Fitting a nanobody to a DUF3572 protein

An arginine stands out among the leucines and alanines of a mostly helical site on the target, a DUF3572 domain-containing protein from Alphaproteobacteria. Every structure and binding outcome here is a computed prediction, not a measurement.

Target: MPKDNDRGRGAPLETARQLALDALLFLAGDTLRITKFLNVTGMEAATLRERARDDETLIAVLEYLLADETLLFVFAANGSHRPDEVAPALERLQREGDMSGGRR

Starting nanobody: EVQLQESGGGLVQAGGSLRLSCAASGRTYNIDAMGWFRQAPGKEREFVAEIRLSGGSTYYADSVKGRFTISRDNAKNTVYLQMNSLKPEDTAVYYCAAVQSELLGIKYWGQGTQVTVSS

Structure prediction before any mutation:
């Protein structure tokens, strides 16, 4: 239970979500890229469509990019992002999930 | 997020013309299609026209074929709806729509612009 809606400031968290959605859109714009992502994560396309904005999905996308440095640089070059923005965004999304999970 | 801003609506006499514009802004990566829907009071929203941004293919509702033309300006992420030979039946709120990813089912809607056609 949040919690904490109190400290649920919008800007940094929503910025991280927007960056992750941009990354997902980048992958989805290329058939080979999105197919590989689905294969690696074990996710079905229907599930991805249904859950595209879920933080869990967005986390998986950023983890995938961080594991593939070449792809990360292509993403950054094609968008308005620097490669060094991705790890902090992932950390922010992960922190939100921990707070929402209520274990700790 | 993508924001859609319509403009160009207003009051016009039957037989007249209007040109609607819809500008997309924000995170406009990979917009697959943009188009127009309309909703008259007490009626269901209905499709009017669509343009696919990759190939430029256009599609129209039967009720507007030959009278309306959808077009785009890729440099501005803007689509236009030229509405000619307007009829009172065309009176409605016109909504711009964009499909950012058909694969992911991500769609956006504008706030709407009123078109009123008087006899």
């Amino acid at each position: 239970m949040p919690k904490d809606n109190d400290r649920g400031r919008g800007a940094p968290l929503e910025t991280a979500r927007q960056l992750a959605l941009d990354a997902l859109l980048f992958l989805a714009g290329d058939t080979l890229r999105i197919t590989k992502f689905l294969n690696v994560t074990g996710m079905e396309a229907a599930t991805l469509r249904e859950r595209a904005r879920d933080d869990e999905t967005l986390i998986a996308v950023l983890e995938y990019l961080l594991a593939d440095e070449t792809l990360l640089f292509v993403f950054a070059a094609n968008g308005s992002h620097r490669p060094d923005e991705v790890a902090p965004a992932l950390e922010r999304l992960q922190r939100e999930g921990d707070m929402s999970g209520g274990r700790r | 997020e993508v924001q859609l801003q319509e403009s160009g609506g207003g009051l016009v006499q039957a037989g007249g013309s209007l040109r609607l514009s819809c500008a997309a802004s924000g995170r406009t990566y990979n917009i697959d299609a943009m188009g127009w829907f309309r909703q008259a009071p007490g009626k269901e929203r209905e499709f009017v026209a669509e343009i696919r941004l990759s190939g430029g293919s256009t599609y129209y509702a039967d009720s507007v074929k030959g009278r309306f033309t959808i077009s785009r300006d890729n440099a501005k992420n803007t689509v236009y709806l030229q509405m000619n030979s307007l009829k009172p039946e065309d009176t409605a709120v016109y909504y711009c729509a964009a499909v950012q990813s058909e694969l992911l089912g991500i769609k956006y809607w504008g706030q709407g612009t009123q078109v009123t056609v008087s006899s």

Numbering runs sequentially along each chain, not by an antibody scheme. That arginine is the target's Arg49. Swaps are always in the binder, and three-letter names refer to the target unless marked otherwise. Binder positions 27 to 30 lie in the CDR1 loop, and 100 to 108 in CDR3. Each variant is compared with the template, the best design so far.

Q: Isoleucine 106 grazes Leu21, Leu25 and Arg53. What does swapping it to threonine do?

A: By the model, binding is less likely. No reliable pose emerges, perhaps because a smaller, polar side chain suits these greasy neighbours poorly.

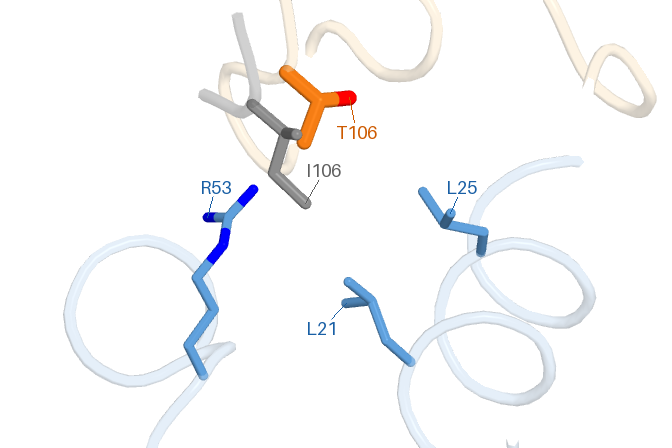
Isoleucine 106 to threonine near Leu21, Leu25 and Arg53, with old side chains gray, new ones orange and target residues blue. Dashes in these pictures mark polar contacts in a single prediction; the text goes by what most predictions agree on, which may be fewer bonds.

Q: Leucine 103 rests on Ile34, and its backbone hydrogen-bonds to Arg49. How does leucine 103 to phenylalanine fare?

A: This variant is more likely to bind, by the model, and becomes the template. Both contacts remain and the ring also reaches Ala28, probably covering more of this hydrophobic patch.

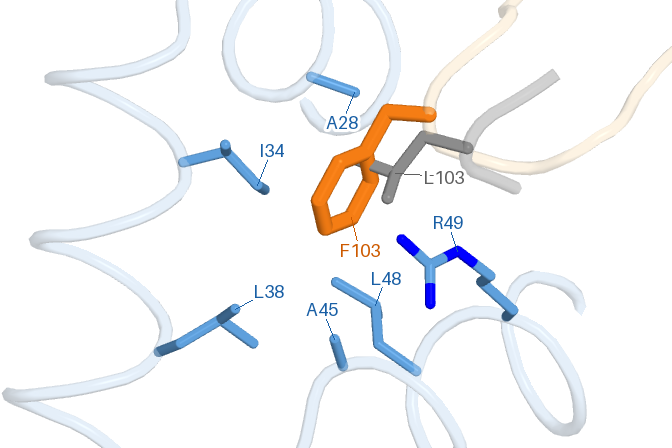
Leucine 103 to phenylalanine among Ala28, Ile34 and Arg49.

Q: Serine 101 brushes Leu25 and Ala28, while leucine 104 nestles against Leu24, Ala28, Leu48 and Arg49. What about serine 101 to histidine with leucine 104 to glutamine?

A: The model makes binding far less likely and finds no dependable pose. Burying a polar amide among leucines may be costly, though the histidine could also contribute.

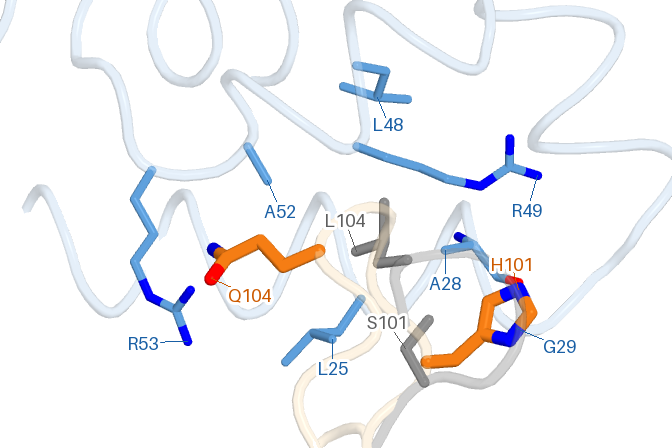
Serine 101 to histidine and leucine 104 to glutamine near Ala28 and Leu48, overlaid on the template's pose.

Q: Phenylalanine 103 covers Ala28 and Ile34, and tyrosine 108 hydrogen-bonds to Arg53. What follows from phenylalanine 103 to tyrosine with tyrosine 108 to aspartate?

A: Predicted binding is much less likely, with no settled pose. A hydroxyl may suit the greasy patch badly, or aspartate may be too short to reach Arg53.

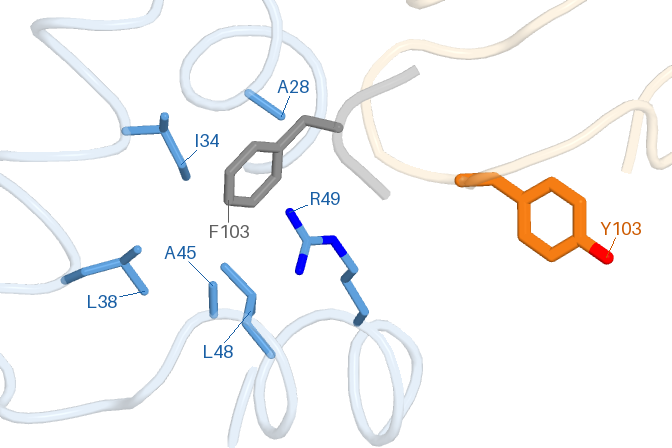
Phenylalanine 103 to tyrosine near Ala28 and Ile34, overlaid on the template's pose.

Q: Tyrosine 29 lies against Asp22 and Leu25. How does tyrosine 29 to phenylalanine do alongside tyrosine 108 to arginine, which replaces Arg53's partner?

A: The pair is far less likely to bind, by the model, and cannot be placed confidently. Repulsion between the new arginine and Arg53 is plausible, but neither swap is isolated.

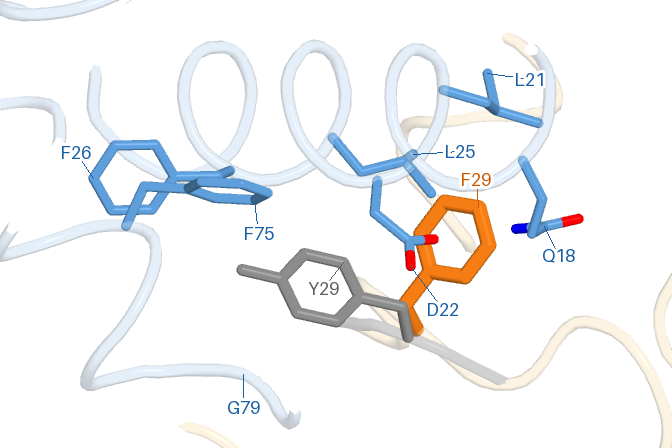
Tyrosine 29 to phenylalanine near Asp22 and Leu25, overlaid on the template's pose.

Q: What if tyrosine 29 to asparagine joins phenylalanine 103 to glutamate, replacing the rings on Leu25 and Ile34?

A: Binding becomes much less likely in the model, and the pose is uncertain. A charge on the hydrophobic patch is one probable cost.

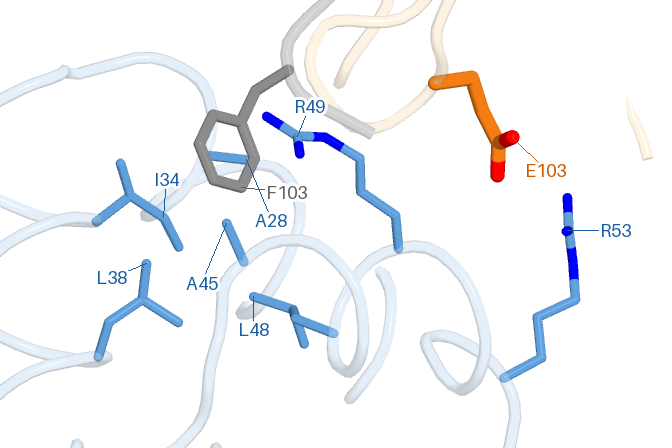
Phenylalanine 103 to glutamate near Ile34 and Arg49, overlaid on the template's pose.

Q: Arginine 27 leans on Gln18, and tyrosine 29 on Asp22 and Leu25. What comes of arginine 27 to tyrosine with tyrosine 29 to tryptophan?

A: The model rates this variant less likely to bind. The new tyrosine meets Asp22, the tryptophan only skims it, and the binder's Asn30 stops packing against Leu25. The bulkier rings may displace the loop.

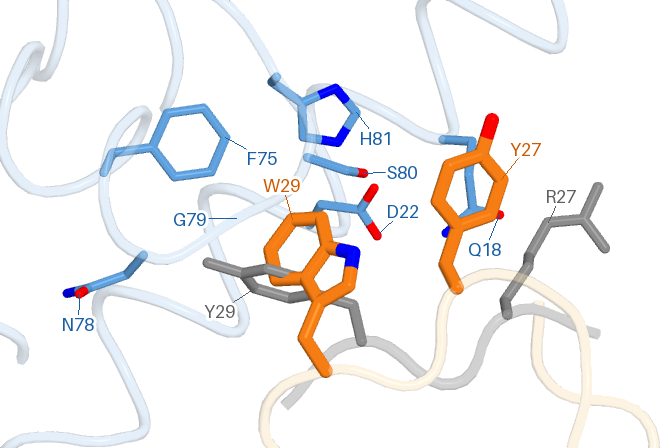
Arginine 27 to tyrosine and tyrosine 29 to tryptophan near Gln18 and Asp22.

Q: Asparagine 30 touches Leu25 and hydrogen-bonds to its backbone, while isoleucine 106 grazes Leu25 and Arg53. What about asparagine 30 to tyrosine with isoleucine 106 to leucine?

A: Binding is more likely, by the model, and both swaps enter the template. The tyrosine lies on Leu25 without the hydrogen bond, and the leucine presses on Arg53. The binder's Arg27 and Tyr108 gain packing on Asp22 and Arg53, respectively. Closer packing probably helps, though neither swap can claim the credit alone.

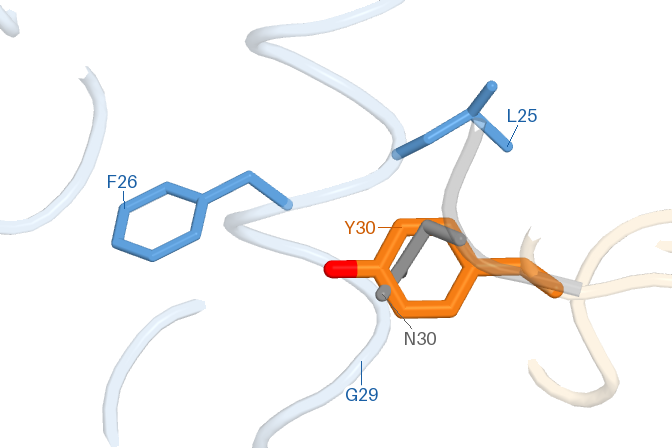
Asparagine 30 to tyrosine beside Leu25 and Phe26.

Q: Glycine 105 makes no lasting target contact. What does glycine 105 to arginine change?

A: The variant is about as likely to bind, by the model, so the template stays. The arginine finds no steady partner either, and neighbouring contacts merely shuffle.

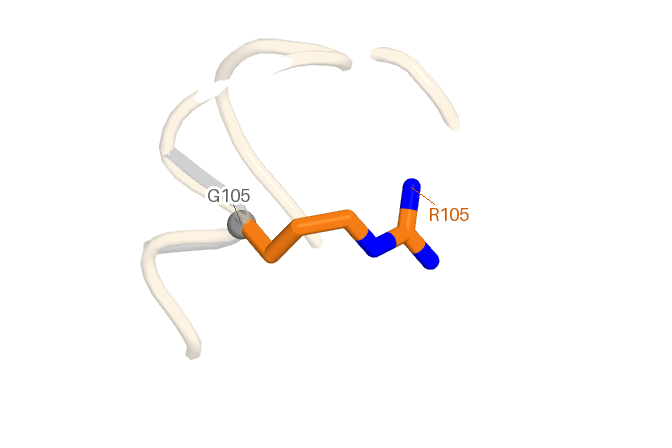
Glycine 105 to arginine, with no target residue near enough to draw.

Q: Tyrosine 30 rests on Leu25, and leucine 106 on Arg53. How does tyrosine 30 to threonine with leucine 106 to asparagine fare?

A: The model finds binding far less likely and offers no trustworthy pose. Both replacements probably supply too little nonpolar surface.

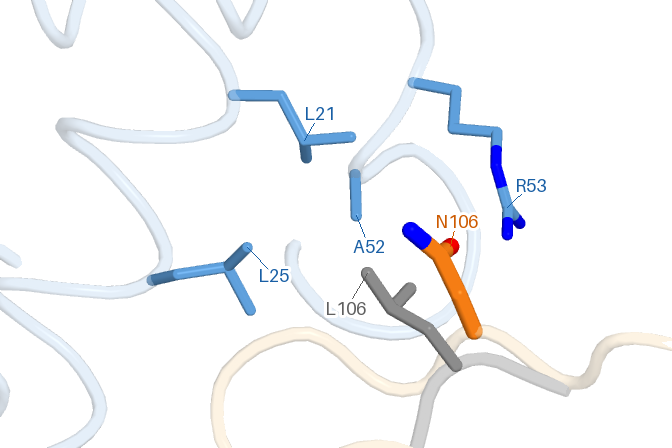
Leucine 106 to asparagine near Leu25 and Arg53, overlaid on the template's pose.

Q: What does leucine 106 to valine do on its own, at that contact with Arg53?

A: It leaves the binder much less likely to bind, by the model. Valine holds no steady contact, the binder's Glu1 and Tyr108 lose their salt bridge and packing with Arg53, and its Arg27 loosens from Asp22. Reach seems to matter as well as greasiness.

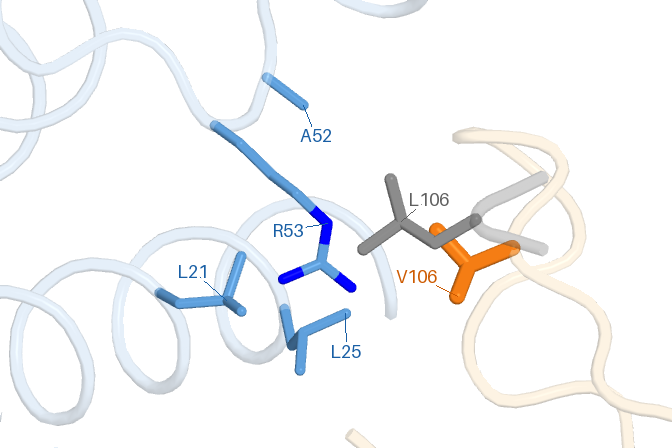
Leucine 106 to valine near Ala52 and Arg53.

Q: Tyrosine 30 sits against Leu25. What about tyrosine 30 to tryptophan?

A: Predicted binding is less likely. Tryptophan still sits against Leu25, so the contacts do not explain the drop.

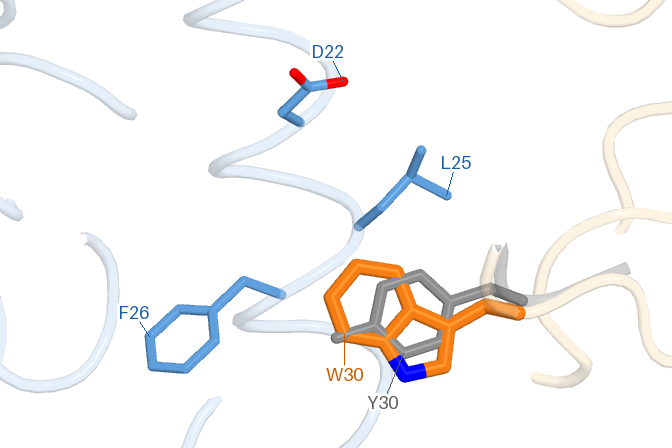
Tyrosine 30 to tryptophan beside Asp22, Leu25 and Phe26.

Q: Glutamine 100 lies on Leu25, and lysine 107 skims Arg53. What follows from glutamine 100 to glutamate with lysine 107 to histidine?

A: By the model, this variant is far less likely to bind. Both positions keep their contacts, but Arg53 loses the binder's Glu1 and Leu106. A charge against Leu25 may be unfavorable, though the swaps cannot be separated.

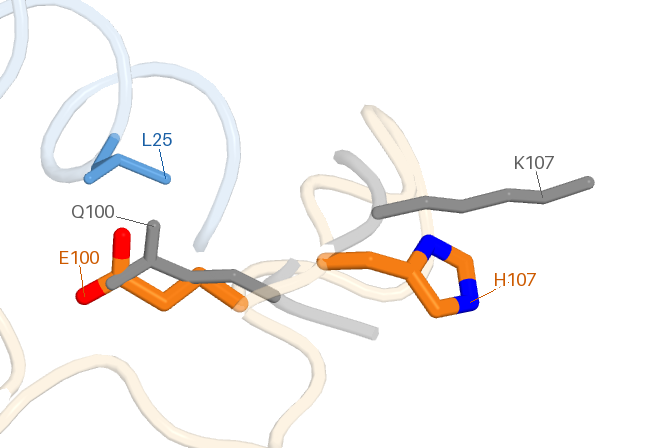
Glutamine 100 to glutamate and lysine 107 to histidine, with Leu25 drawn.

Q: Phenylalanine 103 spans Ala28, Ile34 and Arg49, while tyrosine 108 packs against Arg53 and hydrogen-bonds to it. How does phenylalanine 103 to leucine with tyrosine 108 to asparagine do?

A: Binding is much less likely, the model says. Leucine keeps Ile34 and the backbone bond but gives up its other packing. Asparagine hardly reaches Arg53, which also loses its salt bridge. Contacts gained elsewhere apparently cannot compensate for the missing rings.

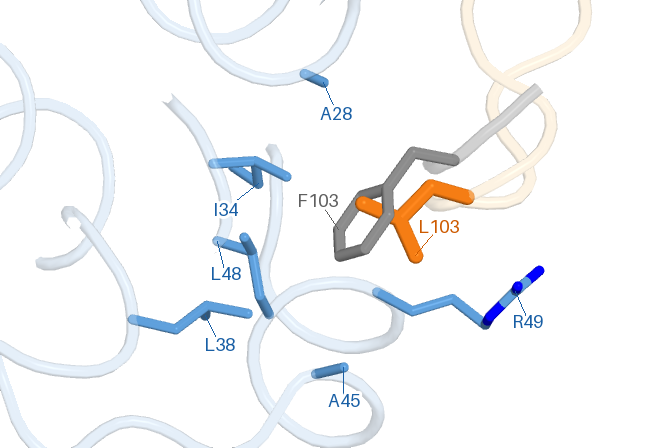
Phenylalanine 103 to leucine among Ala28, Ile34 and Arg49.

Q: Tyrosine 29 now hydrogen-bonds to Asp22. What if tyrosine 29 to histidine accompanies phenylalanine 103 to leucine, on the Ile34 patch?

A: The model judges binding less likely. Histidine has no steady contact, and leucine keeps Ala28 and Ile34 but no longer packs on Arg49. The earlier comparison at 103 suggests that losing the ring contributes.

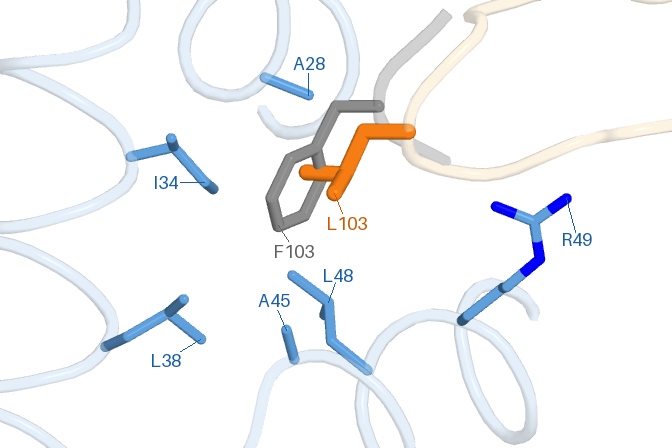
Phenylalanine 103 to leucine near Ala28, Ile34 and Arg49.

Q: Serine 101 brushes Leu25 and Ala28. What about serine 101 to asparagine, again with phenylalanine 103 to leucine?

A: This pair is far less likely to bind, by the model. Asparagine meets Leu25 and hydrogen-bonds to Ala28's backbone, but position 103 loses its packing on Ala28 and Arg49, and the binder's Leu106 leaves Arg53. The new bond may come at the expense of the loop's fit.

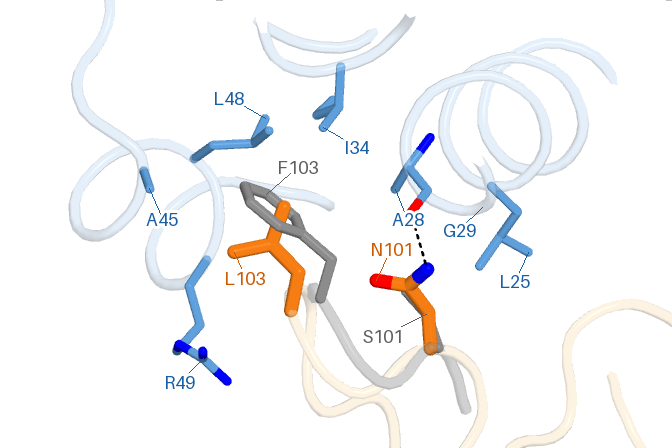
Serine 101 to asparagine and phenylalanine 103 to leucine near Leu25, Ala28 and Ile34.

Q: Arginine 27 touches Gln18 and forms a salt bridge with Asp22, to which tyrosine 29 hydrogen-bonds. What comes of arginine 27 to histidine with tyrosine 29 to phenylalanine?

A: The model makes binding more likely, and the template takes both swaps. Histidine packs against Gln18 and Asp22 and hydrogen-bonds to the latter. Position 29 has no steady contact, while the binder's Phe103 gains Ala45. A compact hydrogen-bonding partner may be enough for Asp22, though the credit cannot be divided.

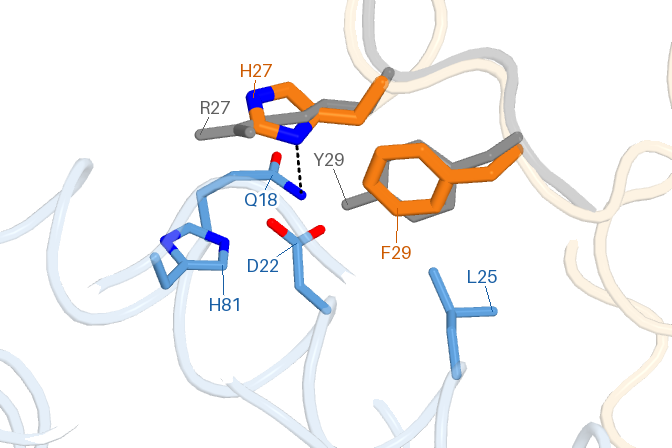
Arginine 27 to histidine and tyrosine 29 to phenylalanine near Gln18 and Asp22.

Q: Serine 101 skims Leu25 and Ala28, and phenylalanine 103 covers Ala28, Ile34, Ala45 and Arg49. How does serine 101 to glutamate with phenylalanine 103 to methionine fare?

A: Predicted binding is far less likely, with no convincing pose. Glutamate may crowd a greasy spot, and flexible methionine may replace the ring poorly.

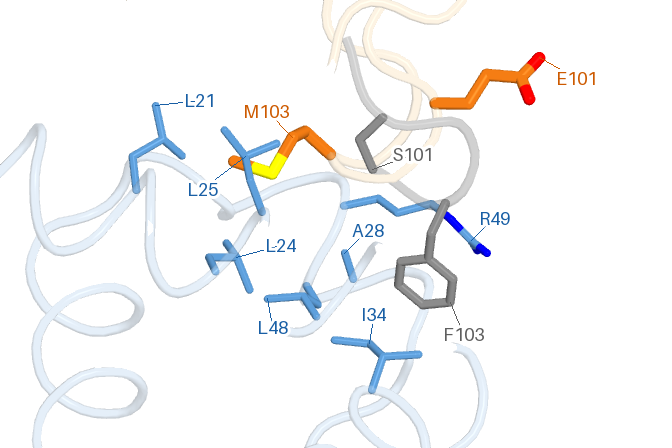
Serine 101 to glutamate and phenylalanine 103 to methionine near Leu25 and Ile34, overlaid on the template's pose.

Q: What about glutamine 100 to arginine, against Leu25, with phenylalanine 103 to leucine, against Ile34?

A: By the model, binding is much less likely, and no clear pose forms. A charge beside Leu25 may compound the loss of the ring.

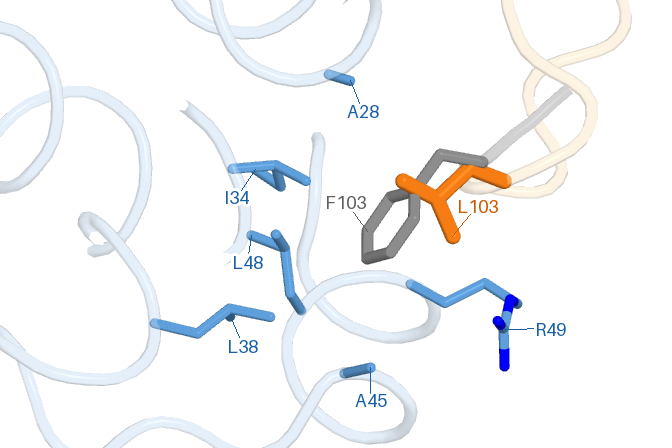
Phenylalanine 103 to leucine near Ile34 and Arg49, overlaid on the template's pose.

The best design overall carries the binder's His27, Phe29, Tyr30, Phe103 and Leu106. By the model, it is far more likely to bind than the starting nanobody, although confidence in its interface is only moderate.

Final nanobody: EVQLQESGGGLVQAGGSLRLSCAASGHTFYIDAMGWFRQAPGKEREFVAEIRLSGGSTYYADSVKGRFTISRDNAKNTVYLQMNSLKPEDTAVYYCAAVQSEFLGLKYWGQGTQVTVSS

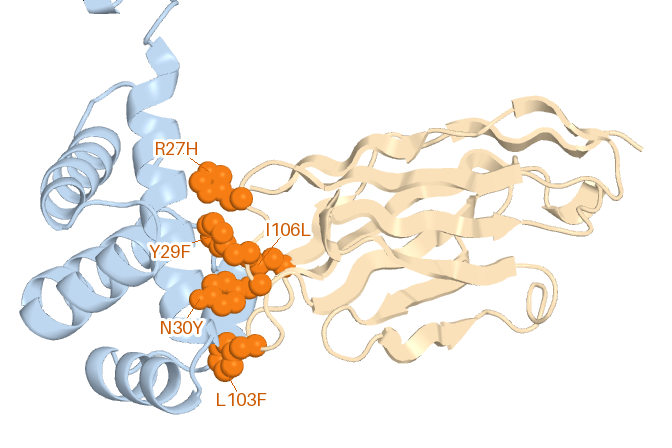
The final complex, with the target pale blue, the binder pale orange and changed side chains as orange spheres.

The predictions favor a hydrophobic core from CDR3: phenylalanine at 103 across Ala28, Ile34, Ala45 and Arg49, with its backbone bonded to Arg49, and leucine at 104 against Leu24, Leu25, Ala28 and Leu48. Around Arg53, they favor leucine at 106, a hydrogen-bonding tyrosine at 108 and the salt bridge from the binder's framework Glu1. Tyrosine at 30 and neutral glutamine at 100 cover Leu25, while histidine at 27, introduced with phenylalanine at 29, serves Gln18 and Asp22.

The predictions argue against shorter side chains at 106, leucine at 103 and tryptophan at 30. With less certainty, because those swaps came in pairs, they also discourage charges at 100, larger residues at 101, polar groups at 103 or 104, and giving up the tyrosine at 108.